# Fitting a helical minibinder to the head-closure protein

How do you cover an oily patch while satisfying the charges around it? This site on the head-closure protein sets phenylalanine, isoleucine and methionine beside aspartates, arginines, histidines and stretches of loop backbone. A binder that displaces water here must make up for the hydrogen bonds that water supplies.

Target sequence: MTGFIDFASDFADMMIKHKGLRYCASTKDADGRSIPSASREFTFKGTHPQPAGQNDLRMLAEGSTPSSAIVIHSVQKLNITDNGKKGDVVIWDCEKYIVVQSNRRTGHHRNLLRKVQAGE

Starting minibinder, 75 residues: DFLELVRDIRDIYRERFKRVAKKKGKNVKKEINDLFDRVEKAARDLVKNGGSEKDKKKFIKNQKKEYKKFLKKIQ

All structures and binding outcomes here are computed, and none has been checked by experiment.

Target residues are always marked as such, and all others belong to the binder. At the start, helix 1 places Glu4 and Asp8 against target Arg105, while Ile9, Ile12 and Tyr13 share the face formed by target Phe7, Phe11 and Met14. Helix 3 joins helix 1 around target Phe4 and Ile5 and extends Lys64 to target Asp10. Each variant is made from the running best, initially this design, and compared with it.

## Asp1Glu/Arg19Ala/Glu53Met/Lys57Gly

What happens if the first residue lengthens and three others lose their charges?

Prediction: The variant binds worse. On helix 1, Ala19 loses the contact arginine makes with target His48. On helix 3, Met53 still rests against target Phe4, but Gly57 only grazes it. Position 1 stays marginal. Lost packing is a plausible cause, and glycine may also loosen the helix.

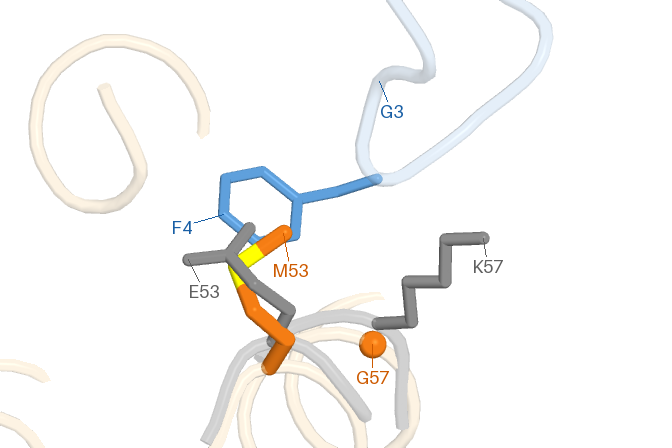
Lys57Gly and Glu53Met beside target Gly3 and Phe4, with old side chains gray, new ones orange and target residues blue. In every panel, a dashed line is a polar contact in that particular model; the discussion ignores those that don't recur across predictions.

## Arg7Tyr/Glu15Gly

How does helix 1 fare with tyrosine at 7 and glycine at 15?

Prediction: A loss is expected. Neither residue at 7 keeps a steady hold on the target, whereas Gly15 gives up glutamate's packing against target Gln50. That makes position 15 the likelier cause, though the replacements are not tested apart.

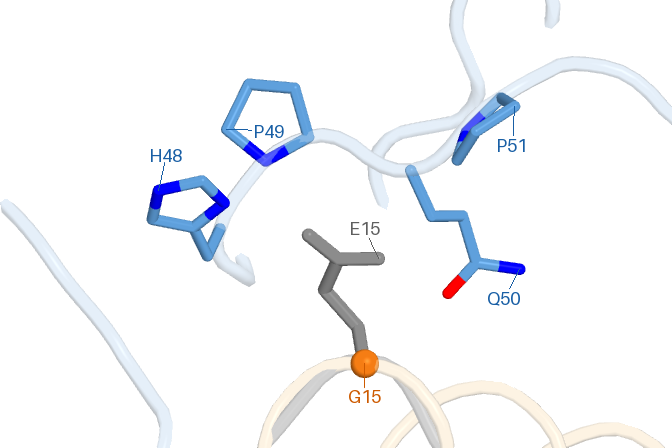
Glu15Gly beside the target loop from His48 to Pro51.

## Arg16Asn/Arg19Ser/Ile60Val

What follows when all three side chains shrink?

Prediction: A large loss in modelled binding. Asn16 still meets target Met14, but Ser19 lets go of target His48 and Val60 hardly reaches target Ile5. Lys64 also slips off target Phe11. Thinner packing on both helices probably adds up.

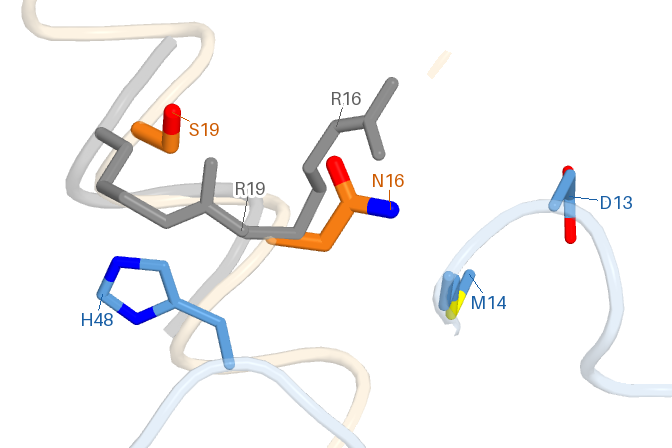
Arg16Asn and Arg19Ser with target Asp13, Met14 and His48.

## Ile12Leu/Glu15Asp/Glu53Asp/Lys64Glu

What do three conservative replacements and a charge reversal do?

Prediction: The variant binds far worse. Lys64 offers target Asp10 a salt bridge and a hydrogen bond to its backbone, while Glu64 sets acid against acid. Asp15 also loosens from target Gln50, though Leu12 and Asp53 keep their partners. Repulsion is the leading suspect, and a new salt bridge from Arg16 to target Asp13 apparently cannot compensate.

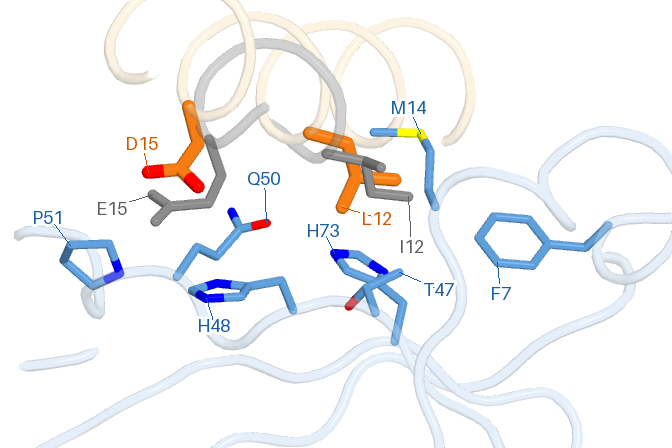
Ile12Leu and Glu15Asp among target Phe7, Met14, Thr47, Gln50 and His73.

## Ile9Leu/Lys68Arg

What if both replacements stay within their chemical families?

Prediction: Binding suffers a large loss. Leu9 still lies against target Phe11. On helix 3, Arg68 turns a faint contact with target Asp13 into a salt bridge and bonds to the backbone of target Asp10, as Lys64 loses its own bond there. These contacts do not explain so large a drop.

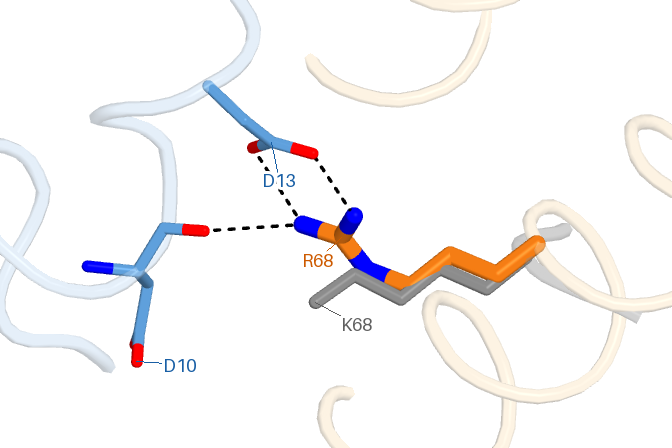
Lys68Arg near target Asp10 and Asp13.

## Arg16Phe/Lys64Met

What comes of making two positive residues hydrophobic?

Prediction: Binding is essentially unchanged, and the starting design remains the running best. Phe16 meets target Met14 as arginine does. Met64 drops the polar bonds to target Asp10 but still packs there and on target Phe11. Elsewhere, Asp11 gains target Gln50, Phe2 leaves target Phe4, and Ile60 shifts from target Ile5 to target Phe4. Gains and losses may cancel.

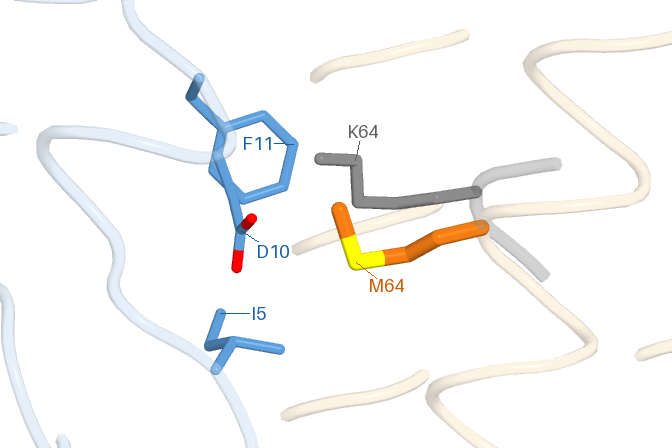
Lys64Met beside target Ile5, Asp10 and Phe11.

## Ile12Thr/Lys68Tyr

How does the binder respond to threonine at 12 and tyrosine at 68?

Prediction: It binds far worse, and its placement is too uncertain to read new contacts. Ile12 nestles among target Phe7, Met14, Thr47 and His73. A smaller, polar threonine would probably fill that space poorly, though Tyr68 may contribute.

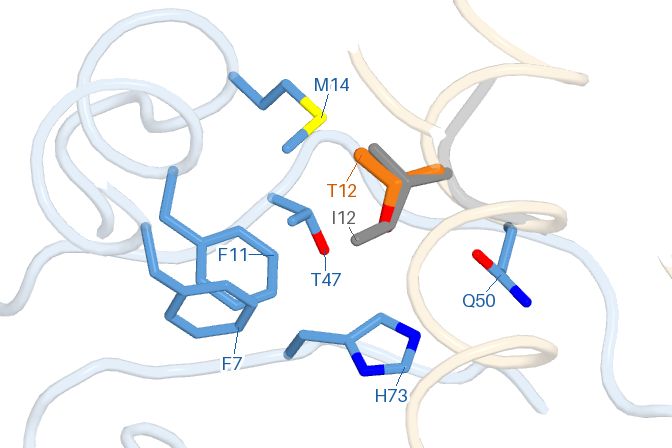
Ile12Thr amid target Phe7, Phe11, Met14, Thr47 and His73.

## Asp11Asn/Arg16Ile/Arg19Asn/Ile60Gly

What if helix 1 sheds three charges and helix 3 takes a glycine?

Prediction: A large loss, with no reliable bound arrangement. Glycine removes the side chain that covers target Ile5, and the arginines that meet target Met14 and His48 are gone too. Any of these could matter.

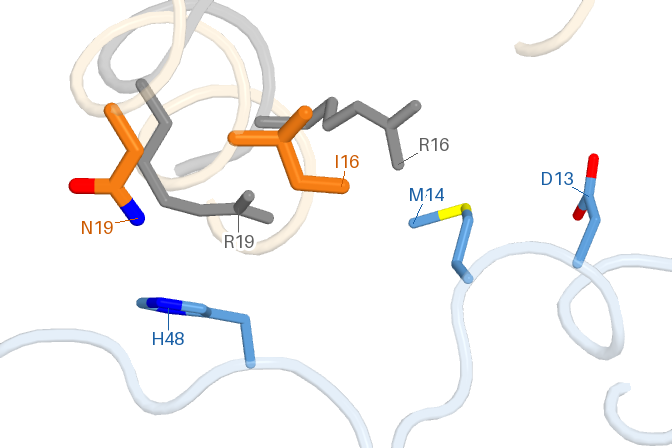
Arg16Ile and Arg19Asn near target Asp13, Met14 and His48.

## Asp8Phe/Glu15Gln/Lys57Asn

What does an aromatic ring at 8 do alongside two new amides?

Prediction: The variant binds far worse, and where it sits is unclear. Asp8 pairs with target Arg105, hydrogen-bonds to target His108 and leans on target His73. Phenylalanine can make neither polar bond, a likely cost that cannot be separated from the other replacements.

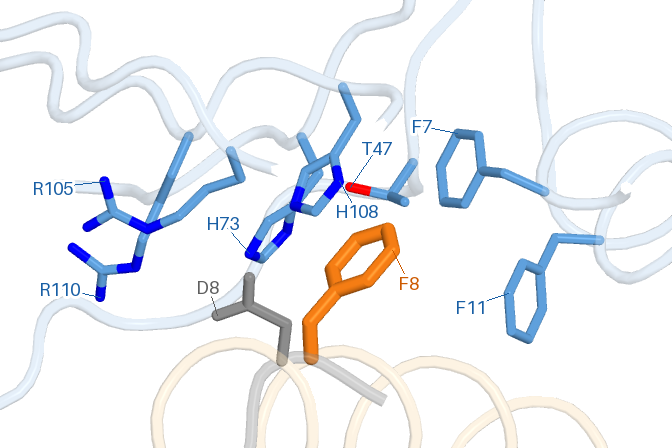
Asp8Phe with target His73, Arg105, His108 and Arg110.

## Glu15Arg/Glu53Asp

What happens when position 15 reverses charge and position 53 shortens?

Prediction: Modelled binding worsens. Arg15 leaves target Gln50 to pack and hydrogen-bond with target His48, while Arg19 loses that same histidine. Asp53 only brushes target Phe4. The new bond seems to come at a neighbor's expense.

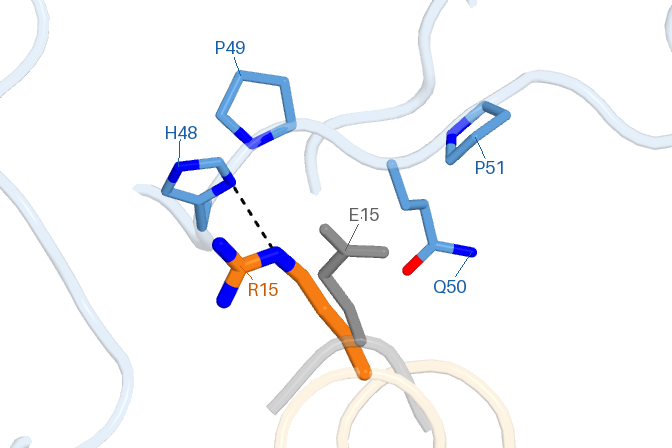
Glu15Arg beside target His48, Pro49, Gln50 and Pro51.

## Phe2Tyr/Asp11Glu/Glu15Asn

What do an added hydroxyl, a longer acid and a short amide bring to helix 1?

Prediction: A gain, and all three carry forward in the new running best. Asn15 keeps the packing on target Gln50 and adds a hydrogen bond to the backbone of target His48, a natural job for an amide. Glu11 reaches farther than aspartate, packing on target Gln50, hydrogen-bonding to target His73 and pairing with target Arg110, although it nears the like charge of target Asp56. Tyr2 stays on target Phe4. No replacement can claim the credit alone.

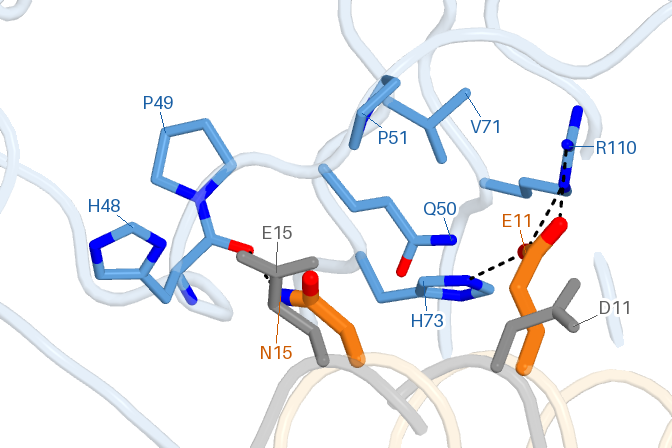
Glu15Asn and Asp11Glu with target His48, Gln50, His73 and Arg110.

## Glu11Asp/Lys64Met

What if position 11 returns to aspartate while 64 becomes methionine?

Prediction: This variant binds better and becomes the running best. Asp11 surrenders the bonds just described and merely skims target Gln50. Met64 trades lysine's polar bonds to target Asp10 for packing that now includes target Phe11, which suits a flexible, nonpolar chain. Yet Lys64Met with Arg16Phe makes no clear difference in the starting design, so any benefit may depend on context.

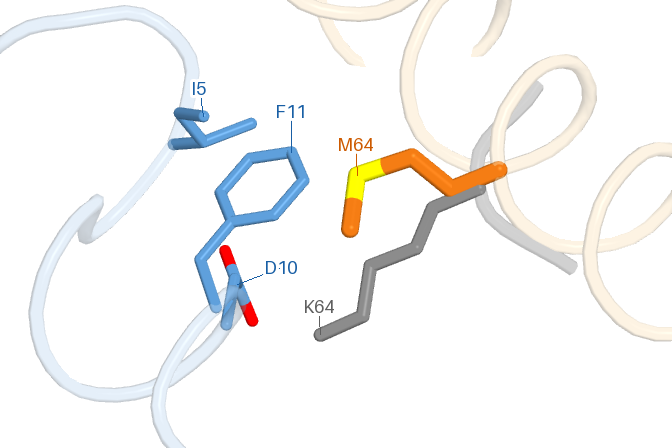
Lys64Met with target Ile5, Asp10 and Phe11.

## Leu5Asp/Ile9Thr/Lys24Arg/Phe36Ile

How do polar residues at 5 and 9 fare, together with arginine at 24 and isoleucine at 36?

Prediction: There is a gain, and all four enter the running best. Asp5 preserves leucine's packing on target Phe4 and Ile5 and adds a hydrogen bond to that phenylalanine's backbone. Thr9 stays against target Phe11, while Asp8 loses its packing on target His108 but keeps the hydrogen bond. The new backbone bond is an attractive explanation. Positions 24, in helix 1, and 36, in helix 2, have no lasting target contact but could act through the fold.

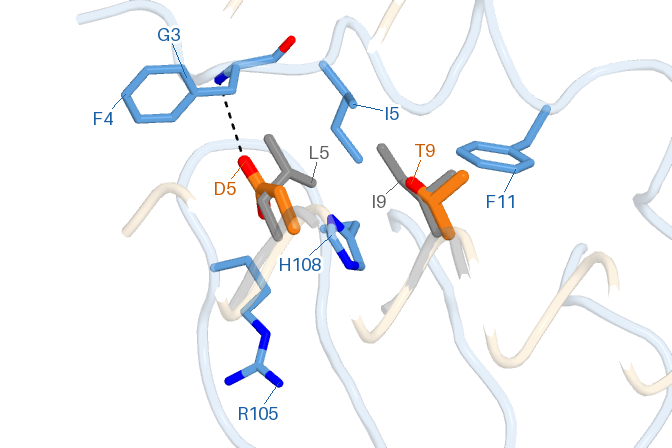
Leu5Asp and Ile9Thr beside target Gly3, Phe4, Ile5 and Phe11.

## Tyr2Val/Asp5Ser

What do two smaller residues do at the start of helix 1?

Prediction: They bring a large loss, and the complex becomes uncertain. Valine removes the ring that lies against target Phe4, and serine may not reproduce aspartate's bond to that residue's backbone. Both could weaken the hold on this loop.

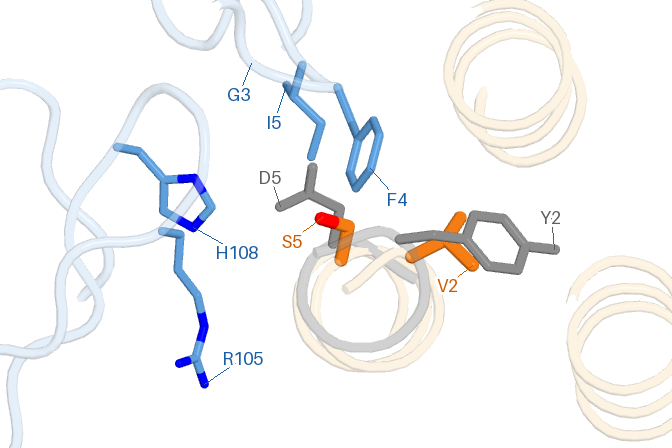
Asp5Ser and Tyr2Val near target Gly3, Phe4 and Ile5.

## Glu4Gln/Asp11Thr/Arg16Tyr

What if these three charged positions all turn neutral?

Prediction: Binding is far worse. Gln4 still touches target Arg105 but cannot form glutamate's salt bridge. Thr11 remains peripheral, and Tyr16 keeps the contact with target Met14. The lost charge pair is the clearest difference, and so a reasonable suspect.

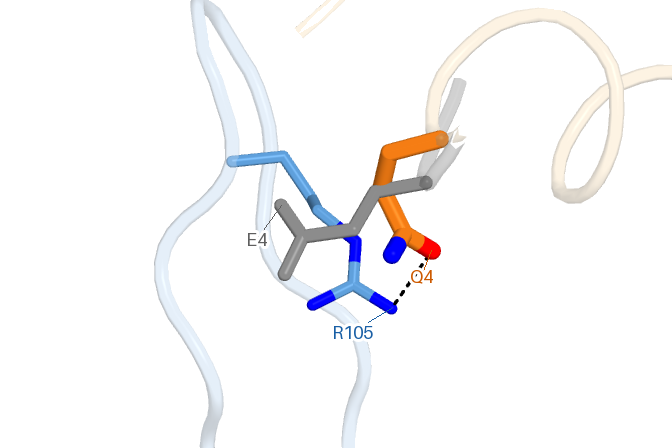
Glu4Gln beside target Arg105.

## Asp8Gln/Lys56Ile

How about an amide at 8 and a branched hydrocarbon at 56?

Prediction: A large loss is computed. Gln8 retains the hydrogen bond to target His108 but loses the salt bridge to target Arg105 and the packing on target His73. Ile56, like lysine, rests on target Phe4. This again suggests that target Arg105 needs acidic partners.

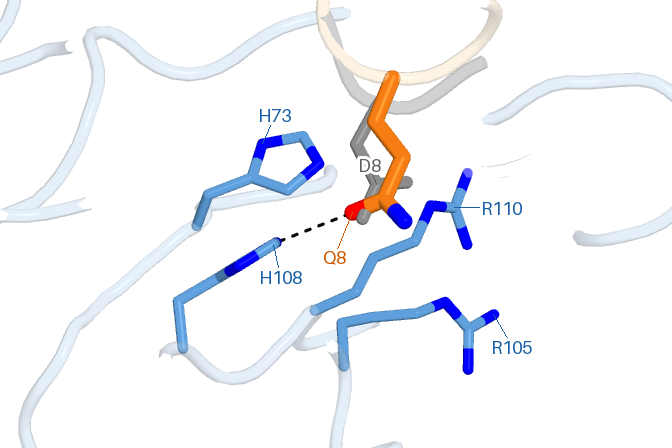
Asp8Gln among target His73, Arg105, His108 and Arg110.

## Tyr2Arg/Asp5Glu/Asp8Phe/Tyr13Ala

What follows from replacing two tyrosines and two aspartates together?

Prediction: The variant binds far worse and has no trustworthy placement. It removes the acid facing target Arg105 and the ring covering target Phe11 and Met14, while altering side chains beside target Phe4. The blame cannot be divided.

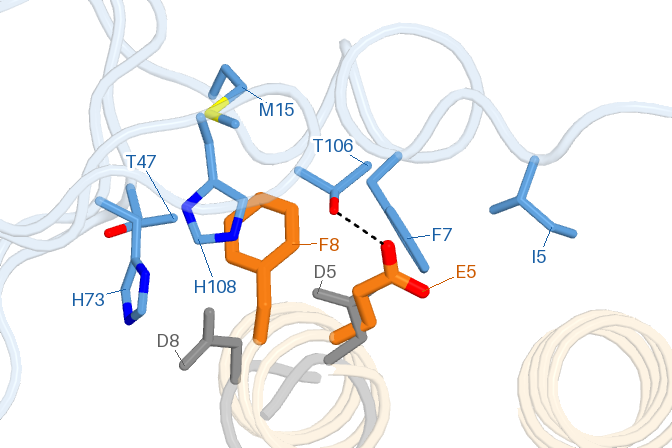
Asp8Phe and Asp5Glu with target Ile5, Phe7, His73 and His108.

## Asp11Pro/Met64Gln

What do proline in helix 1 and glutamine in helix 3 do?

Prediction: A large loss, with the bound geometry left in doubt. Asp11 contributes little contact, but proline lacks a backbone NH and may distort the helix. Glutamine also puts a polar group where Met64 packs against target Ile5, Asp10 and Phe11.

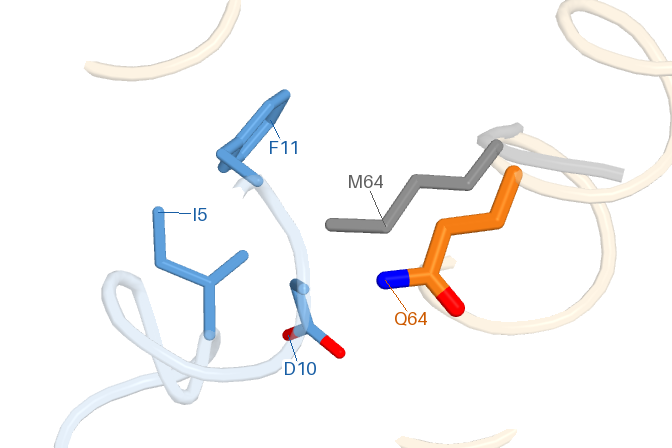
Met64Gln, with the variant laid onto the earlier design's pose, beside target Ile5, Asp10 and Phe11.

## Glu4Asp/Asp8Asn/Asp11Asn/Tyr13Leu

What if one acid shortens, two become amides and a tyrosine becomes leucine?

Prediction: Binding is far worse, and no dependable complex emerges. Asp4 may fall short of target Arg105, Asn8 has no charge to offer it, and Leu13 may cover target Phe11 and Met14 less well. These are inferences from the old contacts only.

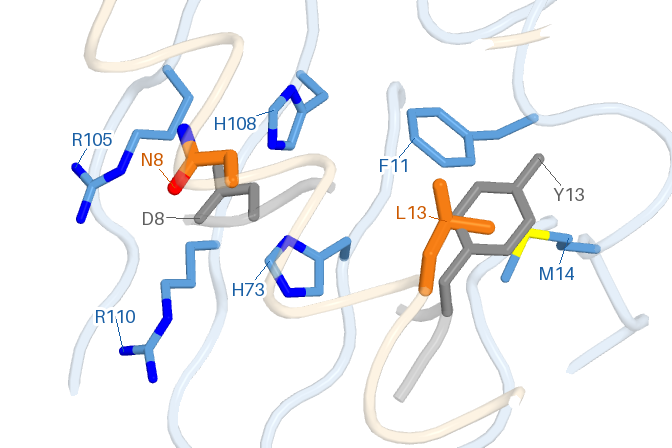
Asp8Asn and Tyr13Leu with target Phe11, Met14, His73, Arg105 and His108.

## What does this target want from a binder?

The overall best design carries Phe2Tyr/Leu5Asp/Ile9Thr/Glu15Asn/Lys24Arg/Phe36Ile/Lys64Met. It is predicted to bind far better than the start, and its interface is modelled with confidence.

Final sequence: DYLEDVRDTRDIYRNRFKRVAKKRGKNVKKEINDLIDRVEKAARDLVKNGGSEKDKKKFIKNQMKEYKKFLKKIQ

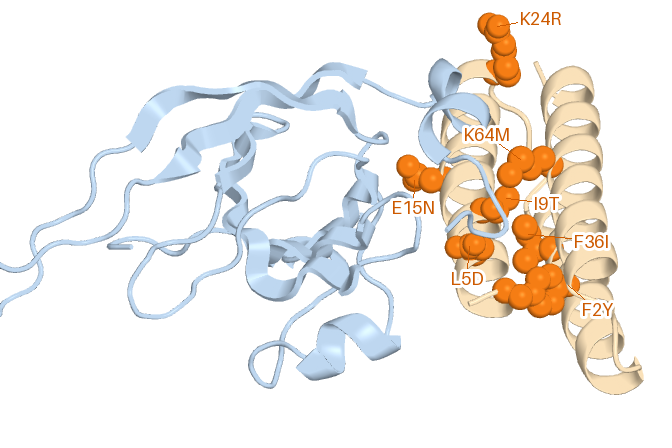
The whole final complex, with the target pale blue, the binder pale orange and side chains that differ from the start as orange spheres.

The predictions favor a hydrophobic center on helix 1, with Ile12 and Tyr13 covering the patch of target Phe7, Phe11 and Met14, and Thr9 accepted alongside. They also favor acids at 4 and 8 facing target Arg105, with Asp8 bonding to target His108 as well. Where target loops offer backbone, short polar side chains fit: Asp5 at target Phe4, and Asn15 at target His48 and Pro49.

Around these, the favored side chains have reach. Tyr2 and helix 3's Glu53, Lys56, Lys57 and Ile60 enclose target Phe4, Met64 spans target Ile5, Asp10 and Phe11, and Arg16 and Arg19 meet target Met14 and His48 respectively.

The predictions argue against neutralizing positions 4 or 8, making 12 polar, placing an acid at 64, trimming 19 or 60, and putting glycine or proline into the contacting helices. Because every variant combines replacements, each of these preferences remains an inference.